# Mutating a nanobody against a Par3/HAL domain protein

The target is a Par3/HAL N-terminal domain-containing protein from Pelagomonadales.

Target sequence, possibly a single domain: MLDVVVRDKCIKVSCGAATQRVKWLGHVGIARYDDKTYQGWKQLGVPTKITKADGVELDPGAVVREVLNDGDTVYVSHSLEPQDAERQD

Starting nanobody: QVQLVESGGALVQPGGSLRLSCAASGFTSKYIVRRWYRQAPGKEREWVAGMEIFKDKTSYEDSVKGRFTISRDDARNTVYLQMNSLKPEDTAVYYCNVWFNRNYWGQGTQVTVSS

A model of the two together, with the target as the first chain:
């Protein structure tokens, strides 16, 4: 079980034997950001960077069980910025 | 506009203490990852300490564990780094970092540990 953080949400992802690639975690996190439709990519686009708690960037092609442990947290950056009235970059 | 402003850097003797502050403004979300980094002359910037968003958990680079403490004041939107038992090898520019989808950096504050 991993914690996948996207913006203001923490999404718990079960990985089984954790043979998936790190990029898969990014896509799942973004999809599930929309918890009604599971189509969060429509707002957020695609994962652009996946990092650990210390900010170290993970190779999206790395195998999950080789670079992450059960209970770890990853932070997912996304390609599209939803706008709101209080925040502009 | 997002701004991070560090303060508290100084010249201090070995064994001394300092408290760094980082005032954050322009963030509309409280779900931000807060970290401290440092960069010594001629070296790459290295992570020092961090606070997670969704767990009440702090973490530290091995060489500072037990000596440095990261904390925060939500009312003032400020992050602190308490540095005790300072050593000459802690000499660096210390940077405040916030992550929310991307990284935001302060300008840094100089800490010098010397006799």
């Amino acid at each position: 079980m991993l914690d996948v953080v996207v913006r203001d949400k923490c999404i718990k992802v079960s990985c089984g034997a954790a043979t998936q690639r790190v990029k898969w975690l990014g896509h799942v996190g973004i999809a599930r950001y929309d918890d009604k439709t599971y189509q969060g990519w429509k707002q957020l686009g695609v994962p652009t960077k996946i990092t650990k708690a210390d900010g170290v960037e993970l190779d999206p092609g790395a195998v999950v069980r080789e670079v992450l442990n059960d209970g770890d947290t990853v932070y997912v950056s996304h390609s599209l910025e939803p706008q709101d009235a209080e925040r502009q970059d | 506009q997002v701004q991070l402003v560090e303060s508290g850097g100084a010249l201090v003797q070995p064994g001394g203490s300092l408290r760094l502050s980082c005032a954050a403004s322009g963030f509309t979300s409280k779900y931000i990852v807060r970290r401290w980094y440092r960069q010594a002359p001629g070296k790459e910037r290295e992570w020092v300490a961090g606070m997670e968003i969704f767990k009440d958990k702090t973490s530290y680079e091995d060489s500072v564990k037990g000596r440095f403490t990261i904390s925060r004041d939500d009312a003032r939107n400020t992050v602190y780094l308490q540095m005790n038992s300072l050593k000459p090898e802690d000499t660096a520019v210390y940077y405040c970092n916030v992550w929310f989808n991307r990284n935001y950096w302060g300008q840094g504050t100089q800490v010098t540990v010397s006799s």

All structures and effects described here are computed predictions, plausible but untested by experiment.

## Trial 1: R35E/F100V

The nanobody mutations R35E/F100V make predicted binding much weaker. Originally, R35 hydrogen-bonds to the backbone of target A53 and rests against target D54, while F100 lies on target R7. The variant has no reliable placement. Glutamate may be repelled by D54, but shrinking F100 could also matter.

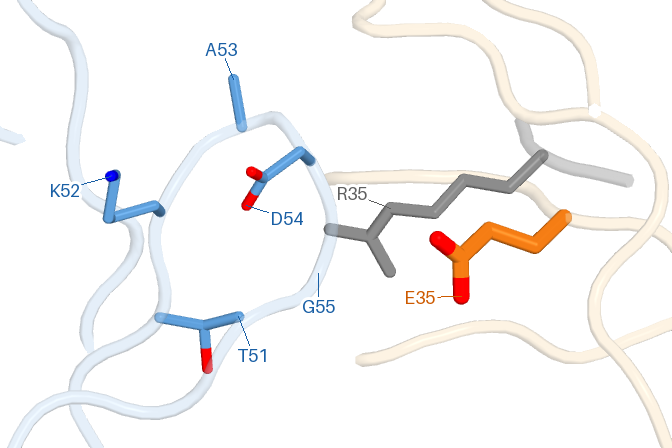
R35E beside target A53 and D54, with the old side chain gray, the new one orange and target residues blue. Only one of the repeated predictions is pictured each time, with dashes for its possible hydrogen bonds; the text follows the consensus of the predictions, so the two can differ.

## Trial 2: W99F

Predicted affinity stays about level with W99F. The smaller ring keeps target Y75 but leaves V76, and binder N101 loses its hydrogen bond to the backbone of target H78. Either aromatic seems adequate here, and W99 stays.

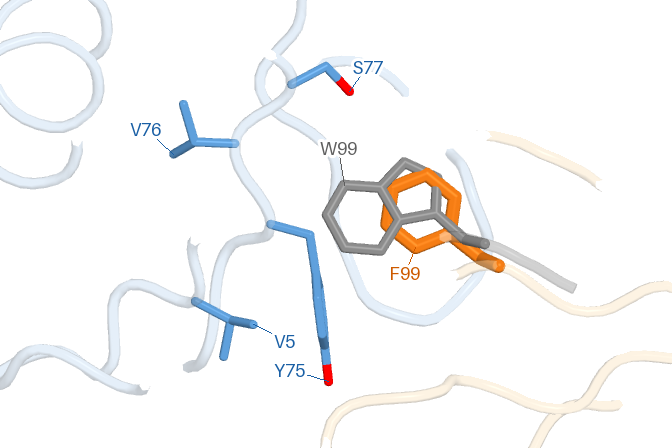
W99F near target Y75 and V76.

## Trial 3: Y31N/E52F

Y31N/E52F brings a large predicted loss. In the starting design, Y31 touches target D8 and E52 touches target A53. The variant finds no convincing position on the target, so contacts cannot show which mutation is responsible.

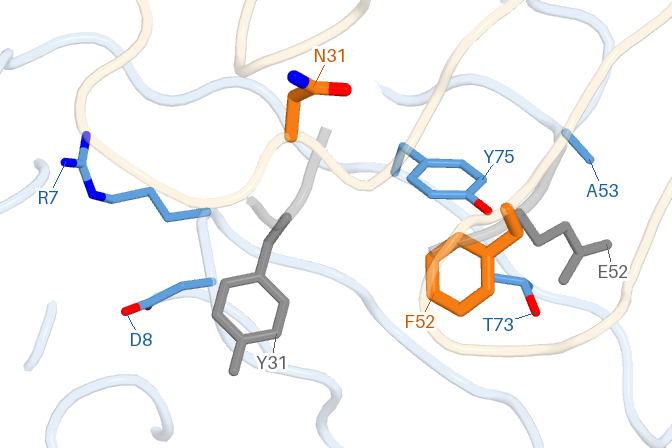
Y31N/E52F laid onto the earlier design's pose, near target D8, A53 and Y75.

## Trial 4: R35Y/F54W

With R35Y/F54W, the nanobody is predicted to bind much worse, and its placement becomes uncertain. Tyrosine may be unable to replace arginine's bond to the target backbone, or tryptophan may crowd the space F54 occupies against target V5, D8, K9 and C10.

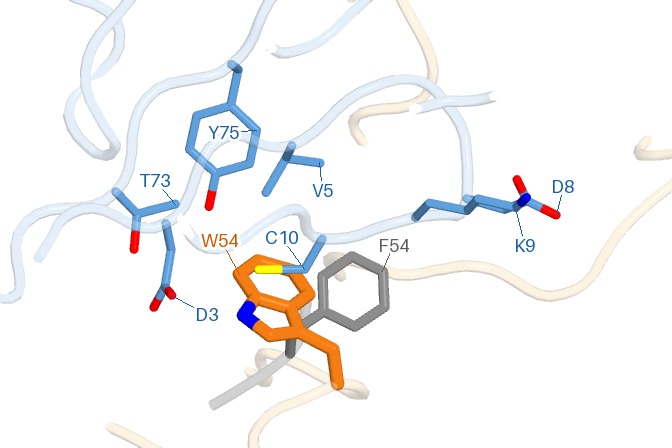
F54W among target V5, D8, K9 and C10.

## Trial 5: T28P/S29H

The modelled interaction gets weaker with T28P/S29H. H29 leans on target D8, which serine only grazed, while P28 gives up a marginal contact with target E86. Binder E52 and K55 add contacts, but R35 slips off target D54. These exchanges do not clearly explain the loss, though proline may restrict the CDR1 loop.

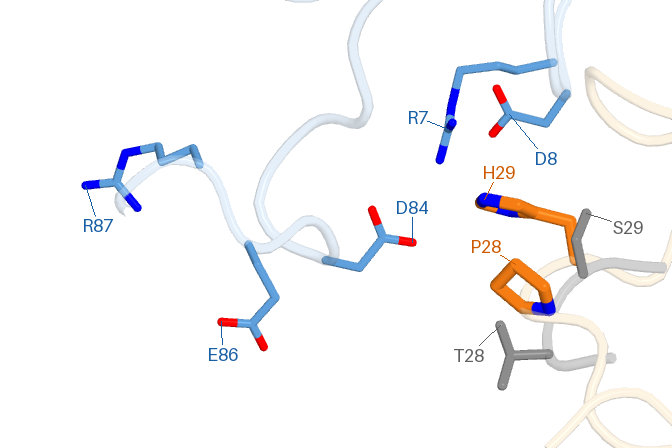
T28P/S29H near target D8 and E86.

## Trial 6: N101W

Predicted affinity rises with N101W, which becomes the working design. Asparagine's hydrogen bonds to target H78 give way to a broad ring lying against target R7, H78, E81 and P82. The backbone bond to target S77 survives, and binder W99 gains a hydrogen bond to S77 too. Covering this patch appears to be worth more than the small polar contacts it replaces.

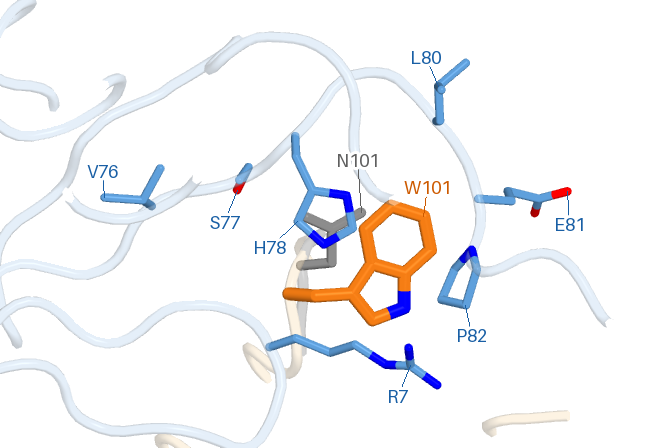
N101W among target R7, H78, E81 and P82.

## Trial 7: W101T/N103W

W101T/N103W is predicted to bind far worse than the working design. T101 retains only target R7, losing the wider patch and the backbone bond to S77. W103 reaches target T51 and Y75, where asparagine had no lasting contact, but this apparently cannot compensate. Binder S29, Y31 and R35 also lose contacts.

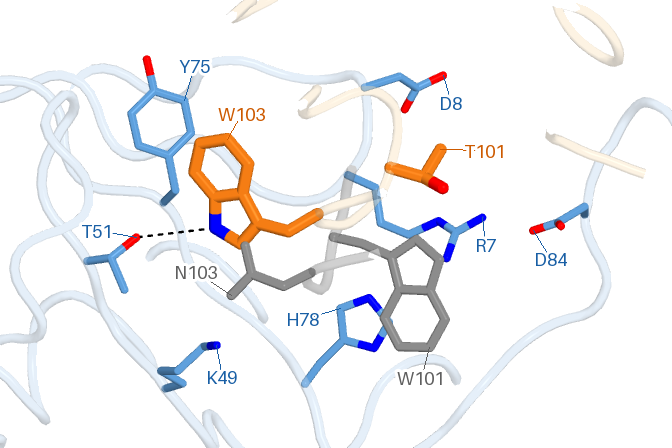
W101T/N103W with target R7, T51, Y75 and H78.

## Trial 8: F54Y/N103D

F54Y/N103D gives a predicted gain, and both mutations join the working design. Beforehand, F54 sits against target V5, T73 and Y75. Tyrosine, with its added hydroxyl, hydrogen-bonds to target D3 and T73 while touching V5 and C10. D103 forms a new salt bridge with target K49, and binder R35 adds a bond to the backbone of target K52. Both mutations suit their neighbours chemically, so either could drive the gain.

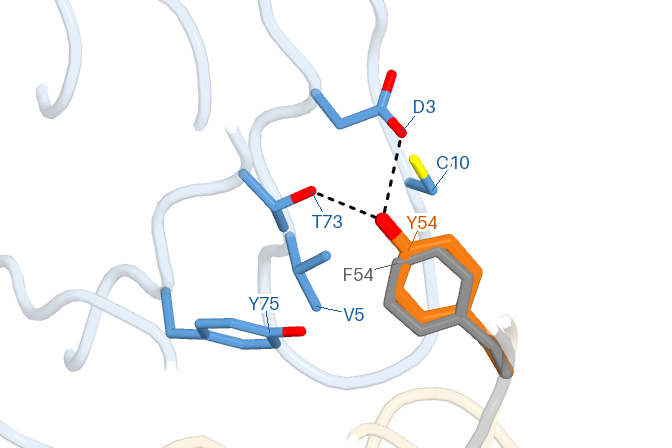
F54Y beside target D3, V5, C10 and T73.

## Trial 9: F100Y

F100Y leaves predicted binding essentially unchanged. The ring stays on target R7, trading contact with target D8 for a hydrogen bond to target D84. The exchange seems even, and the working design keeps F100.

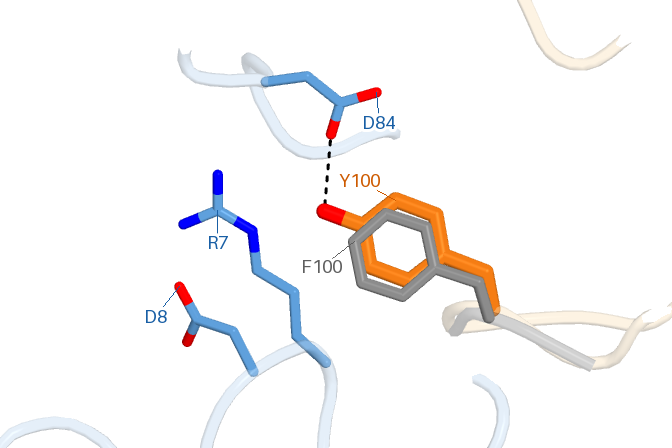
F100Y near target R7, D8 and D84.

## Trial 10: F100Y/D103P

Predicted affinity falls sharply with F100Y/D103P, and no dependable bound arrangement emerges. Since F100Y alone is neutral, suspicion falls on proline, which cannot form the salt bridge to target K49 and may distort the CDR3 backbone.

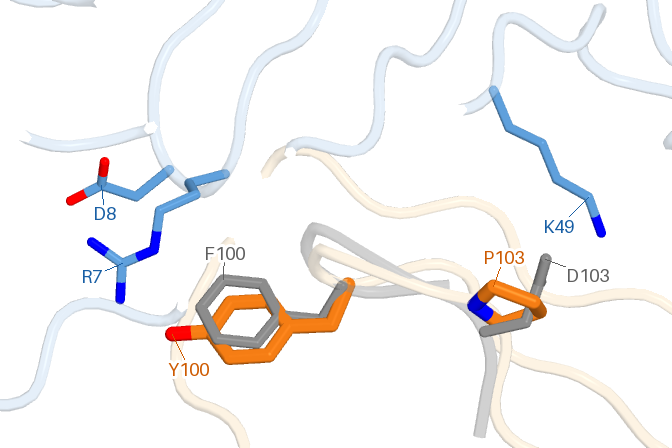
F100Y/D103P with target R7, D8 and K49.

## Trial 11: D56N/F100Y

The modelled interaction is about as strong with D56N/F100Y, and neither mutation is kept. Binder position 56 has no persistent target contact as either residue. Y100 only brushes target R7 and D84, whereas F100 rests on R7 and D8, suggesting some latitude in how this ring sits.

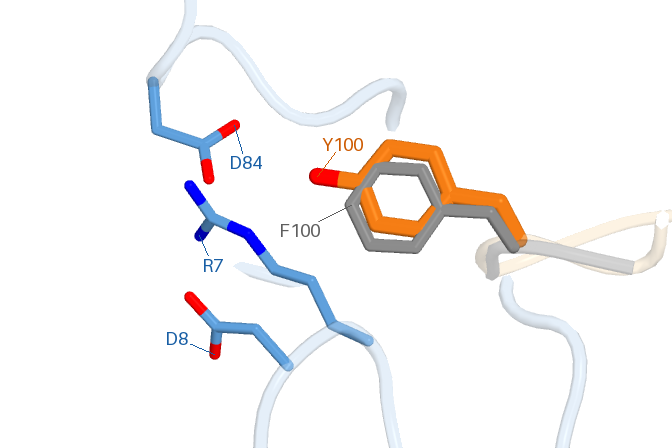
F100Y alongside target R7, D8 and D84.

## Trial 12: Y31F/R102Y

Y31F/R102Y produces a large predicted loss. F31 touches the same target residues as Y31 now does: V5, D8, K9 and C10. Binder position 102 remains peripheral, but its neighbour F100 loses target R7 and D8. A shift in CDR3 could be responsible, although the missing hydroxyl at position 31 cannot be excluded.

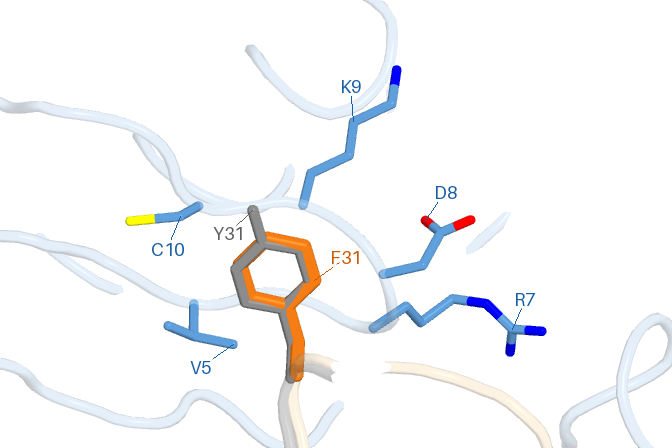
Y31F among target V5, D8, K9 and C10.

## Trial 13: E52L/W101N

Predicted binding is far weaker with E52L/W101N, and the variant cannot be placed with confidence. Leucine cannot reproduce E52's hydrogen bond to target Y75, and asparagine undoes the earlier gain from tryptophan. Both may contribute.

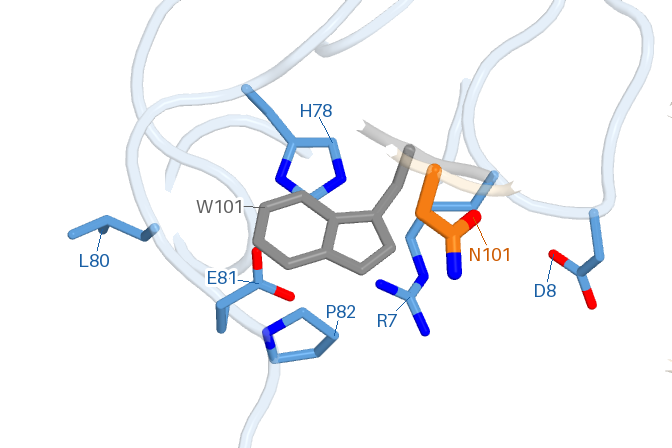
W101N near target R7, H78 and E81.

## Trial 14: Y54S/W101T

Y54S/W101T is predicted to bind worse. Serine loses all of Y54's steady contacts, although binder K55 picks up target D3 and T73. T101 holds target R7, H78 and the backbone bond to S77, but misses E81 and P82. Both replacements probably cover too little surface.

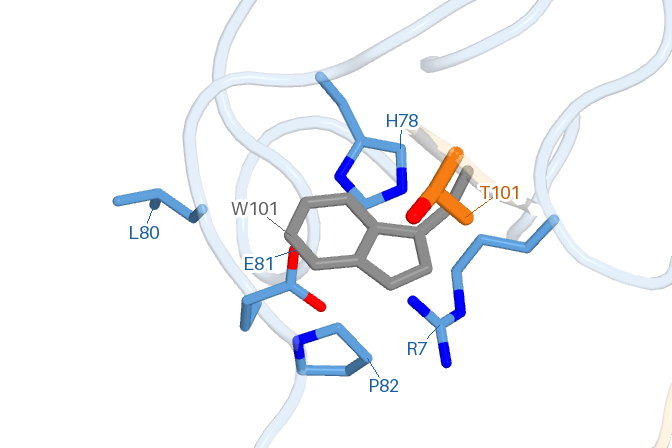
W101T with target R7, H78, E81 and P82.

## Trial 15: W101N/D103H

With W101N/D103H, the modelled interaction gets much weaker. N101 recovers its hydrogen bonds to target H78 but loses tryptophan's wider reach, and H103 drops the salt bridge to target K49. Binder E52, Y54 and W99 also shed contacts, suggesting that the disruption spreads across the interface.

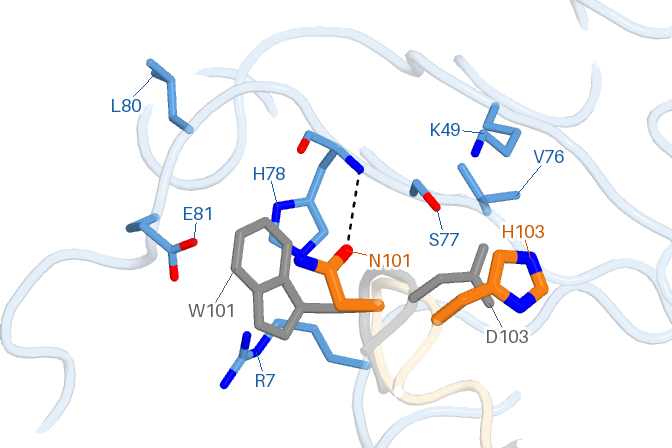
W101N/D103H near target R7, K49 and H78.

## Trial 16: F27Y/I32V

Predicted affinity rises with F27Y/I32V, and both mutations are kept. Neither CDR1 position makes lasting contact with the target, before or after. Binder Y37 gains a hydrogen bond to the backbone of target D54, while binder Y54 leaves target V5. The effect may come through loop shape, but the contacts do not settle it.

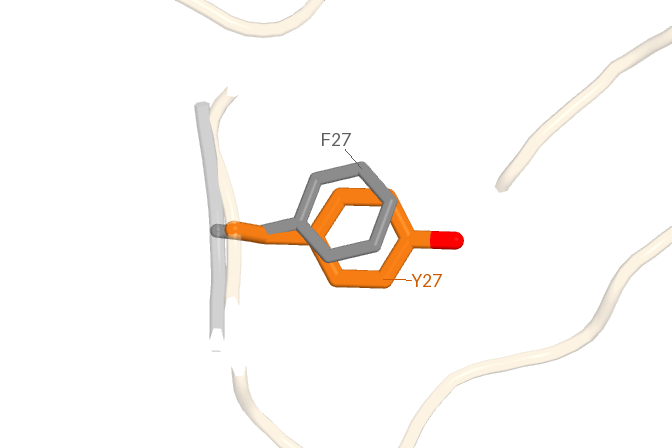
F27Y, with no target residue close enough to draw.

## The final design: F27Y/I32V/F54Y/N101W/N103D

The design from trial 16 is the best overall and is predicted to bind far better than the starting nanobody.

Final sequence: QVQLVESGGALVQPGGSLRLSCAASGYTSKYVVRRWYRQAPGKEREWVAGMEIYKDKTSYEDSVKGRFTISRDDARNTVYLQMNSLKPEDTAVYYCNVWFWRDYWGQGTQVTVSS

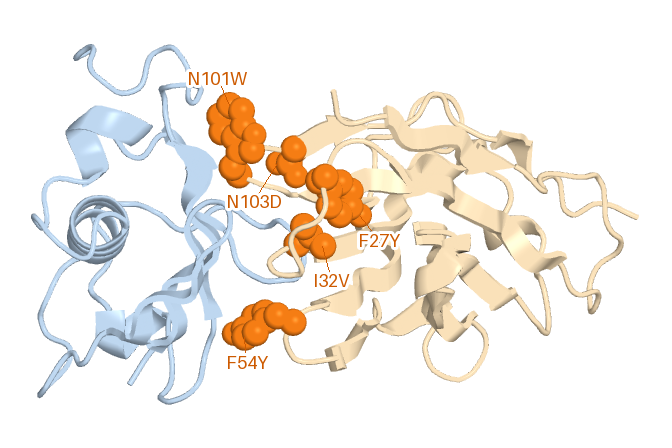
The final complex, with the target pale blue, the binder pale orange and the mutated side chains as orange spheres.

## What this target wants from a binder

The predictions favor a large aromatic at binder position 101, spanning target R7, H78 and E81. Tryptophan here is the only gain isolated by a single mutation. They also favor, as a pair, a hydroxyl-bearing ring at 54 for target D3 and T73 and a negative charge at 103 for target K49. Y27 and V32 together appear to help indirectly.

Around these, binder V33, E52 and W99 gather on target Y75, and binder Y31 covers target V5 and D8 through C10. Binder R35 and Y37 supply hydrogen bonds to the backbone of the target's K52 to D54 loop. Some aromatic swaps are tolerated, namely phenylalanine at binder position 99 and tyrosine at 100.

The predictions argue against shrinking binder W101 or Y54, replacing R35, Y31, E52 or D103, and introducing proline at 28 or 103. Each of these warnings comes from paired mutations, so the cost of any one change remains uncertain.